Side-chain swaps in a minibinder against a fungal lipase-type domain

The target is a fungal lipase-type domain-containing protein.

Target sequence: MSPLDYAKLAQEAYTAKPDIGDPDSASRAIVRQTSAGLCVAFPGTDNADCWGADFDVLPVAVPGAGEVHRGFLDAWRAISVSVLAAVAGRPVTLVGHSLGAAIALMAAMDMTVSGNPPAAVFGFEPPRVSPDLTIRTLLAKVPVHLYKNGLDLVPDVPPGWHHAGLLTHIGKPVLPFPNVRDHSIARVIAALA

Starting binder sequence: MDYETLKAAVLRMLERGEDPLEILAQLSAIFPRRARAGGPLSARESYMVLGAAFIVLRAEERQ

Folding the sequences together gives this model.
């Protein structure tokens, strides 16, 4: 499984009938068997008002993980029981784009705190998930692969917050700034091809 | 300013036929002015600008 293969699963999660959650919900997932094992992929949102109004960016403390974005944690917790039941303690790769990358990172945090870390995380165009570095330290032994395409603004917000892993920069920047054109999963796939 | 006020302003600019690239440039200028006047943008404010940028992108794609 290459990063390109995982990006295609993240793309599939937008349109496929979900295995977990409602088709109309931002909190949903698909479950796939791959050559690298079990994979759970989370879609993002293309709704501007989700970013502008709905996401609760207030940090909230999670024992063992520091402070994290409350809106992303709530989105994970809406489906966490169903996802954990479907995984059933097996090794799993968590995959997501945009909001889906944030949910995958919250899932990774939850699994790791519980003593059953994921096998890997692939996050495409992830927002920053924490005002502190505790989650990044918590996930230090988990293979976390995060990608930022061009000058996508989403991985740069909130200012002063941190990613849960190191970013790999891909693609070529598209102007003007602020730029959300590079956020597209289709452009991410093209940049990885 | 709150998100609904920013959104309404952006939608008014689009309705007047303003160039989407010029609207994005105006959104970019908000960050430097806020930094000089009151310090760095809050987490909430950065999300408001992100939402506004997506509104503009959607309008451009429909053209």
């Amino acid at each position: 499984m290459s990063p390109l293969d995982y990006a295609k699963l993240a793309q599939e999660a937008y349109t496929a009938k979900p295995d977990i959650g409602d088709p109309d919900s931002a909190s949903r997932a698909i479950v796939r068997q791959t050559s690298a094992g079990l994979c759970v992929a989370f879609p993002g949102t293309d709704n501007a008002d989700c970013w502008g109004a709905d996401f609760d960016v207030l940090p909230v403390a999670v024992p063992g993980a520091g402070e994290v974005h409350r809106g992303f944690l709530d989105a994970w917790r809406a489906i966490s029981v169903s996802v954990l039941a479907a995984v059933a303690g097996r090794p799993v790769t968590l995959v997501g784009h945009s909001l889906g990358a944030a949910i995958a990172l919250m899932a990774a945090m939850d699994m790791t705190v519980s003593g059953n870390p994921p096998a890997a995380v692939f996050g495409f165009e992830p927002p920053r998930v924490s005002p502190d570095l505790t989650i990044r330290t918590l996930l230090a032994k988990v293979p976390v692969h995060l990608y930022k395409n061009g000058l996508d603004l989403v991985p740069d917000v909130p200012p002063g917050w941190h990613h849960a892993g190191l970013l790999t920069h891909i693609g070529k920047p598209v102007l003007p700034f602020p730029n959300v054109r590079d956020h597209s999963i289709a452009r991410v796939i093209a940049a990885l091809a | 300013m709150d998100y609904e006020t920013l959104k309404a302003a952006v939608l008014r600019m689009l309705e007047r036929g303003e160039d989407p690239l010029e609207i994005l440039a105006q959104l970019s200028a908000i960050f430097p002015r806020r930094a000089r006047a009151g310090g760095p943008l809050s987490a909430r404010e950065s999300y408001m600008v992100l939402g506004a940028a997506f509104i503009v992108l959607r309008a451009e794609e429909r053209q």

All structures and binding effects described here are computed predictions, and nothing has been measured.

Trial 1 makes Leu21Asp + Arg58Glu in the starting design, and predicted affinity increases. On binder helix 2, Leu21 only grazes target Arg181, whereas Asp21 forms a salt bridge with it and rests against target Pro176. On helix 3, Arg58 has a salt bridge and a backbone hydrogen bond to target Asp46, which Glu58 trades for a hydrogen bond to the backbone of target Ala48. The new charge pair may outweigh the lost one, but neither swap is tested alone. Both carry forward into the parent, meaning the best design so far.

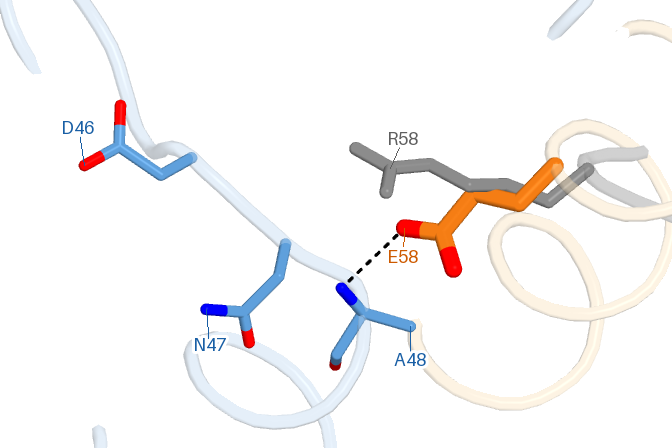
Arg58Glu beside target Asp46, Asn47 and Ala48, with the old side chain in gray, the new one in orange and target residues in blue. Here and below, any dashes link polar atoms that lie close in one sampled model; the description keeps to bonds found in a majority of the models.

Trial 2, Ala25Arg + Ala53Gln, is predicted to bind far better than the parent. Binder Ala25, on helix 2, hardly reaches target Phe177, while the longer arginine lies against it. On helix 3, Gln53 keeps alanine's contact with target Val180, adds Asn179 and hydrogen-bonds to the Val180 backbone. Longer side chains seem to engage this target loop more fully, though the credit cannot be divided between them. Both swaps join the parent.

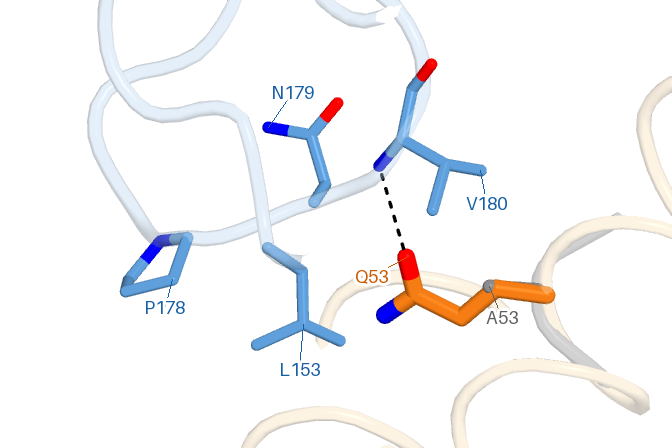
Binder swap Ala53Gln with target Leu153, Pro178, Asn179 and Val180.

In trial 3, Gln53Gly + Leu57Arg, predicted affinity decreases sharply. Glycine gives up the glutamine's packing and hydrogen bond, and it also tends to destabilize helices. One turn along, binder Leu57 sits against target Val180 and Arg181, but arginine only skims them and brings a positive charge near another. Either swap could account for the drop, and neither is kept.

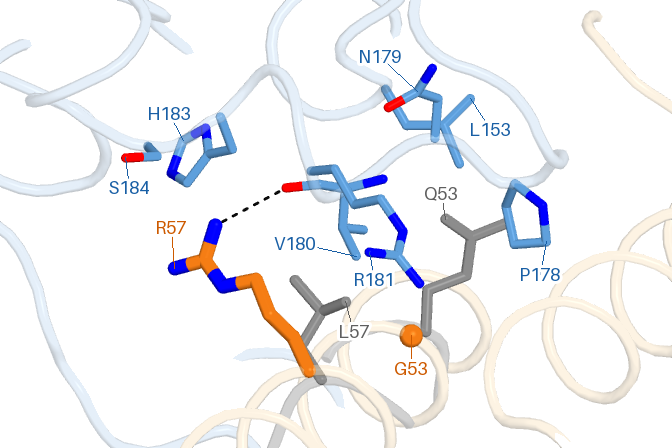
Gln53Gly and Leu57Arg near target Asn179, Val180, Arg181 and His183.

Trial 4 tries Asp21Trp + Arg44Asn, which is predicted to bind worse. Binder Trp21 touches target Leu175 and Phe177 but cannot replace the salt bridge to Arg181. On helix 3, Asn44 still contacts target Val57, yet loses arginine's hydrogen bonds to the backbone of target Gly52 and Phe55. Extra aromatic surface apparently does not repay the lost polar interactions, so the parent stands.

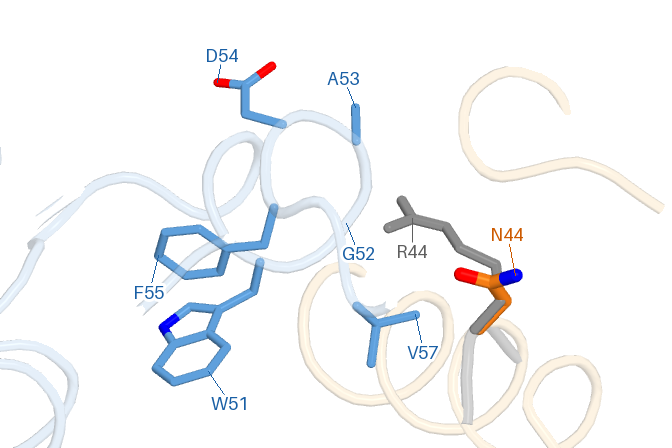
Arg44Asn with target residues including Gly52, Phe55 and Val57.

Trial 5, Val49Ala + Glu60Arg, gives a large decrease in predicted affinity. In the parent's helix 3, Val49 just brushes target Leu153, and Glu60 forms a salt bridge with target Arg181. The variant cannot be placed reliably on the target, so its contacts are unknown. Repulsion between the arginines is a reasonable guess, but the smaller side chain at binder position 49 may matter too. Both swaps are dropped.

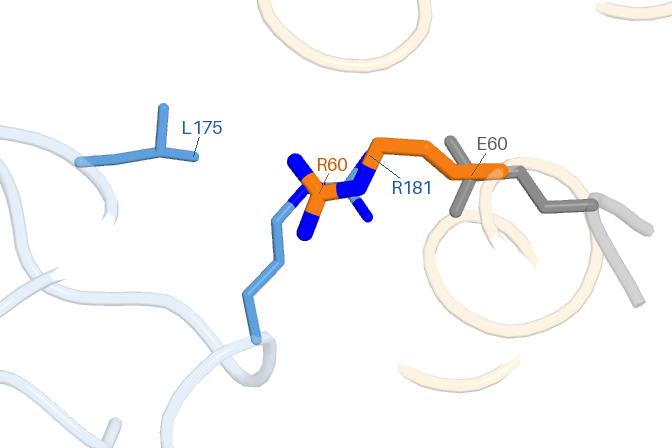
Glu60Arg near target Leu175 and Arg181, with the variant laid onto the parent's pose.

With Thr5Glu + Met48Gln in trial 6, predicted affinity is essentially unchanged. Binder position 5, on helix 1, has no consistent target contact as either residue, and position 48, on helix 3, only grazes target Gly52 before and after. These peripheral sites appear to tolerate more polar side chains. The parent stays as it is.

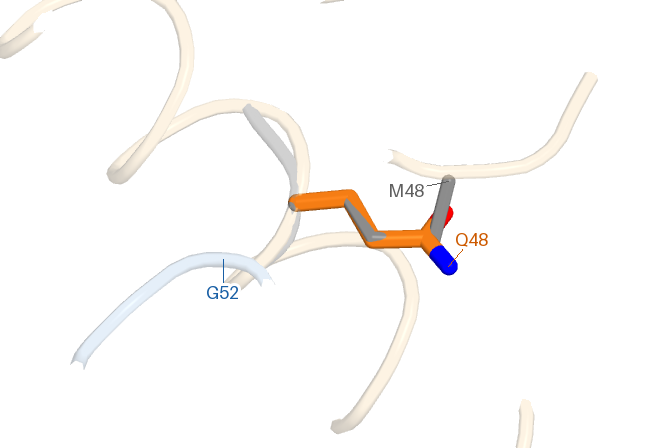
Met48Gln beside target Gly52.

Trial 7 is Ala35Lys, and it is predicted to bind about as well as the parent. Neither side chain at this helix 2 position makes lasting contact with the target, so the added charge has no evident partner. The swap is not carried forward.

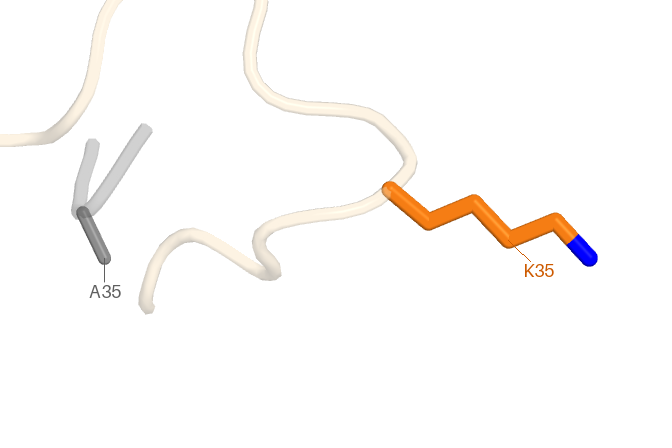
Ala35Lys, with the parent laid onto the variant's pose and no target residue close enough to draw.

Trial 8 makes Gly39Asn, and predicted affinity increases. The position lies in a binder loop, where neither glycine nor asparagine holds a contact with the target. Elsewhere, binder Gln53 gains contact with target Leu153. Replacing a flexible glycine might steady the loop leading into helix 3, but the contacts do not really explain the gain. Asn39 becomes part of the parent.

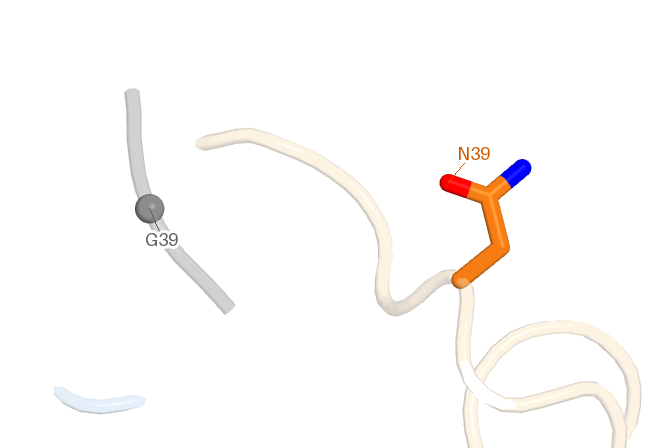
Gly39Asn, with the parent laid onto the variant's pose and no target residue close enough to draw.

Trial 9, Ser28Gln + Phe54Arg, is predicted to bind much worse. Binder Phe54, on helix 3, fills a largely nonpolar site formed by target Ala48, Trp51, Val154, Val180 and His183. Arginine keeps Ala48 and Trp51 and reaches Asp46, but loses the rest of that site. On helix 2, Gln28 touches target Pro178 without serine's hydrogen bond to its backbone. Putting a charge in place of the aromatic ring is the likelier cause, although the pairing leaves that unproven. Neither swap is retained.

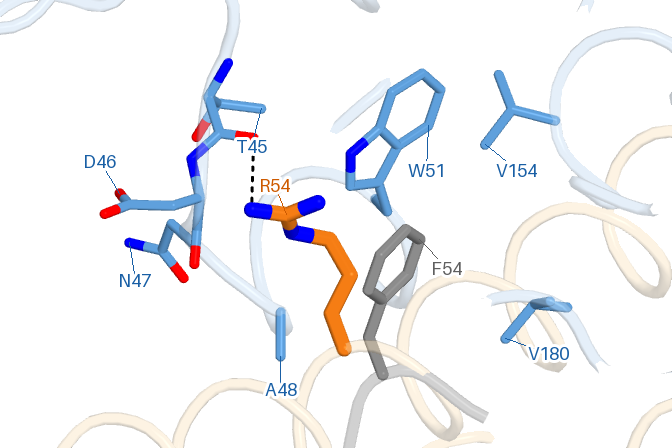
Phe54Arg among target Asp46, Ala48, Trp51, Val154 and Val180.

For Phe31Tyr + Leu50Phe, trial 10, predicted affinity decreases. Binder Phe31, on helix 2, lies against target Leu153, Val157 and Pro159, and tyrosine loses the proline. On helix 3, Phe50 keeps leucine's contacts with target Trp51, Leu153 and Val154 and adds Val157. Its neighbors change, however: binder Tyr47 exchanges target Phe55 for Phe72, and binder Gln53 loses target Leu153. The added bulk may disturb an already close fit, and the parent is kept.

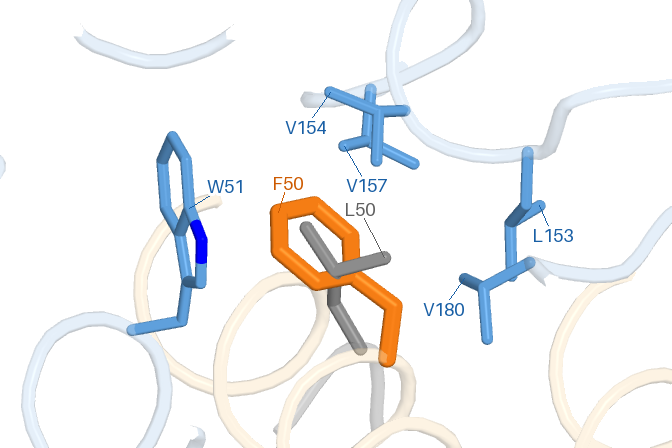
Leu50Phe with target Trp51, Leu153, Val154, Val157 and Val180.

Trial 11 introduces Gln53Tyr + Leu57Phe, and predicted affinity decreases greatly. Binder Tyr53 touches the same residues as glutamine, but its hydrogen bond goes to the backbone of target Pro178 instead of Val180, while binder Ser28 loses its own bond to Pro178. Phe57 makes only glancing contact with target Asp46 and Val180, where leucine sits against Val180 and Arg181. Together, these rings seem to fit the target loop poorly. Both are discarded.

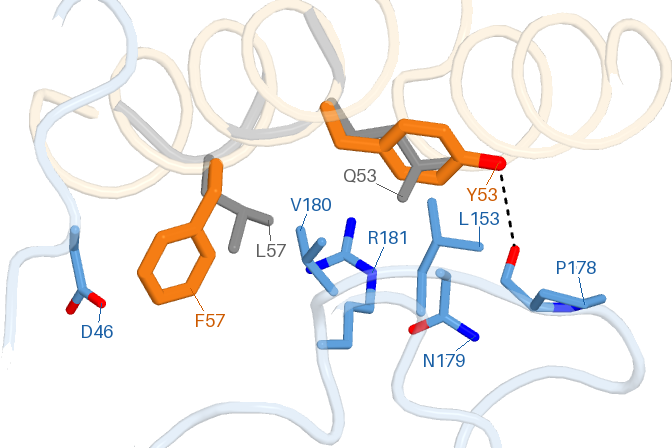
Gln53Tyr and Leu57Phe near target Asp46, Pro178, Val180 and Arg181.

Trial 12, Tyr3Trp + Leu24Tyr, leaves predicted affinity about the same. On helix 1, Trp3 preserves tyrosine's hydrogen bond to target Asp49 and its contacts with target Gly52 and Ala53, but touches Ala48 without bonding to its backbone. On helix 2, Tyr24 adds target Leu175 and Asn179 to leucine's contacts with Phe177 and Arg181. The swaps may each be neutral or may cancel out. The broader contact brings no net gain, and the parent remains.

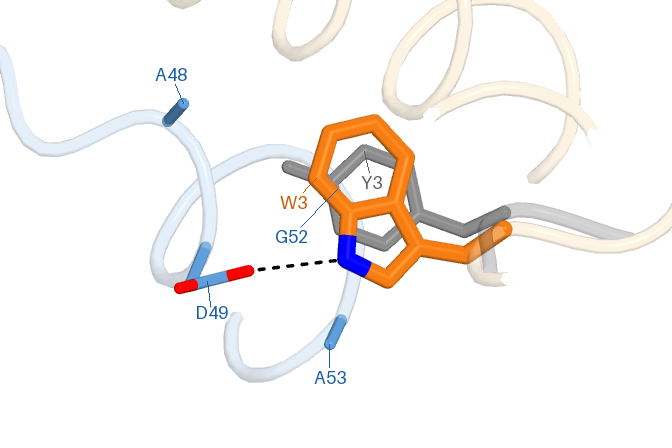
Tyr3Trp beside target Ala48, Asp49, Gly52 and Ala53.

The trial 13 variant, Leu50Tyr + Leu57Tyr, is predicted to bind far worse. Binder Tyr50 retains leucine's contacts, adds target Val180 and even hydrogen-bonds to target His183. Tyr57 keeps target Val180 but loses Arg181, and binder Ile55 comes away from target Ala48. As in trials 10 and 11, a ring in place of either leucine accompanies a decline, which suggests a problem of shape that a new hydrogen bond cannot offset. The parent is unchanged.

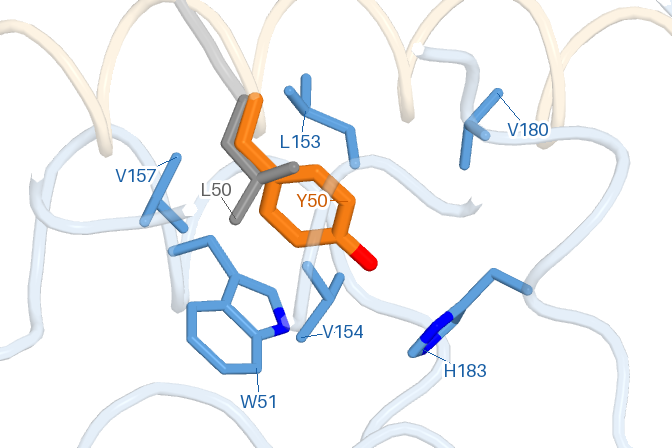
Leu50Tyr among target Trp51, Leu153, Val154, Val180 and His183.

Trial 14 makes Leu57Met alone, with no appreciable change in predicted affinity. Methionine lies against target Val180 and Arg181 just as leucine does. A flexible, nonpolar chain of similar size seems to preserve a fit that arginine, phenylalanine and tyrosine do not, though those are only seen alongside other swaps. The parent keeps leucine.

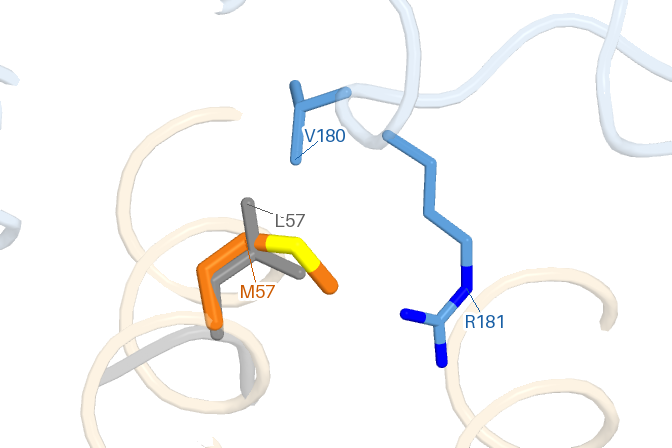
Leu57Met with target Val180 and Arg181.

In trial 15, Met48Gln + Ile55Val, predicted affinity holds roughly steady. Binder Gln48 again only brushes target Gly52, and Val55, also on helix 3, maintains isoleucine's contact with target Ala48. The extra carbon of isoleucine appears dispensable here. Neither swap is adopted.

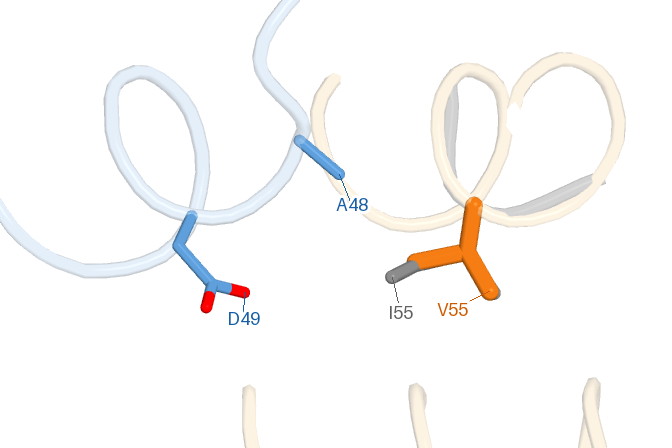
Ile55Val beside target Ala48 and Asp49.

The best design overall is the one from trial 8, carrying Leu21Asp + Ala25Arg + Gly39Asn + Ala53Gln + Arg58Glu. It is predicted to bind far better than the start, and its interface is modelled with confidence.

Final binder sequence: MDYETLKAAVLRMLERGEDPDEILRQLSAIFPRRARAGNPLSARESYMVLGAQFIVLEAEERQ

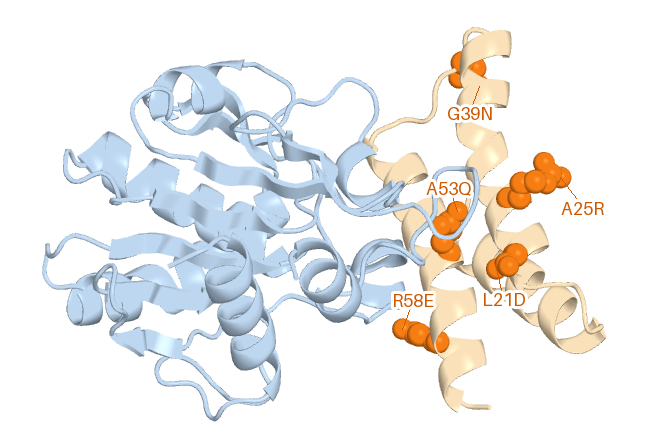
The whole final complex, with the target in pale blue, the binder in pale orange and side chains that differ from the start as orange spheres.

Against this target, the predictions favor a closely fitted nonpolar face on binder helix 3. That means Phe54 and Leu50 against target Trp51 and Val154, and leucine or methionine at binder position 57 against target Val180 and Arg181, with binder Phe31 extending the patch from helix 2. Binder Tyr47 also makes broad contact and hydrogen-bonds to target His69, though no trial varies it.

Around that face, the favored design uses side chains that meet the target's charges and backbone. Binder Asp21 and Glu60 pair with target Arg181, while binder Tyr3 and Lys7 engage target Asp49. Binder Ser28, Arg44, Gln53 and Glu58 hydrogen-bond to the target backbone, and binder Arg25 reaches target Phe177. Asparagine is preferred over glycine at binder position 39, despite making no steady contact.

The predictions disfavor variants with rings at binder positions 50, 53 or 57, arginine at 54, 57 or 60, glycine at 53, or loss of the polar contacts at 21 and 44. These warnings come from paired swaps, so they are firmer for the combinations than for any one residue. The swaps tried at binder positions 5, 35, 48 and 55 make little difference to predicted affinity.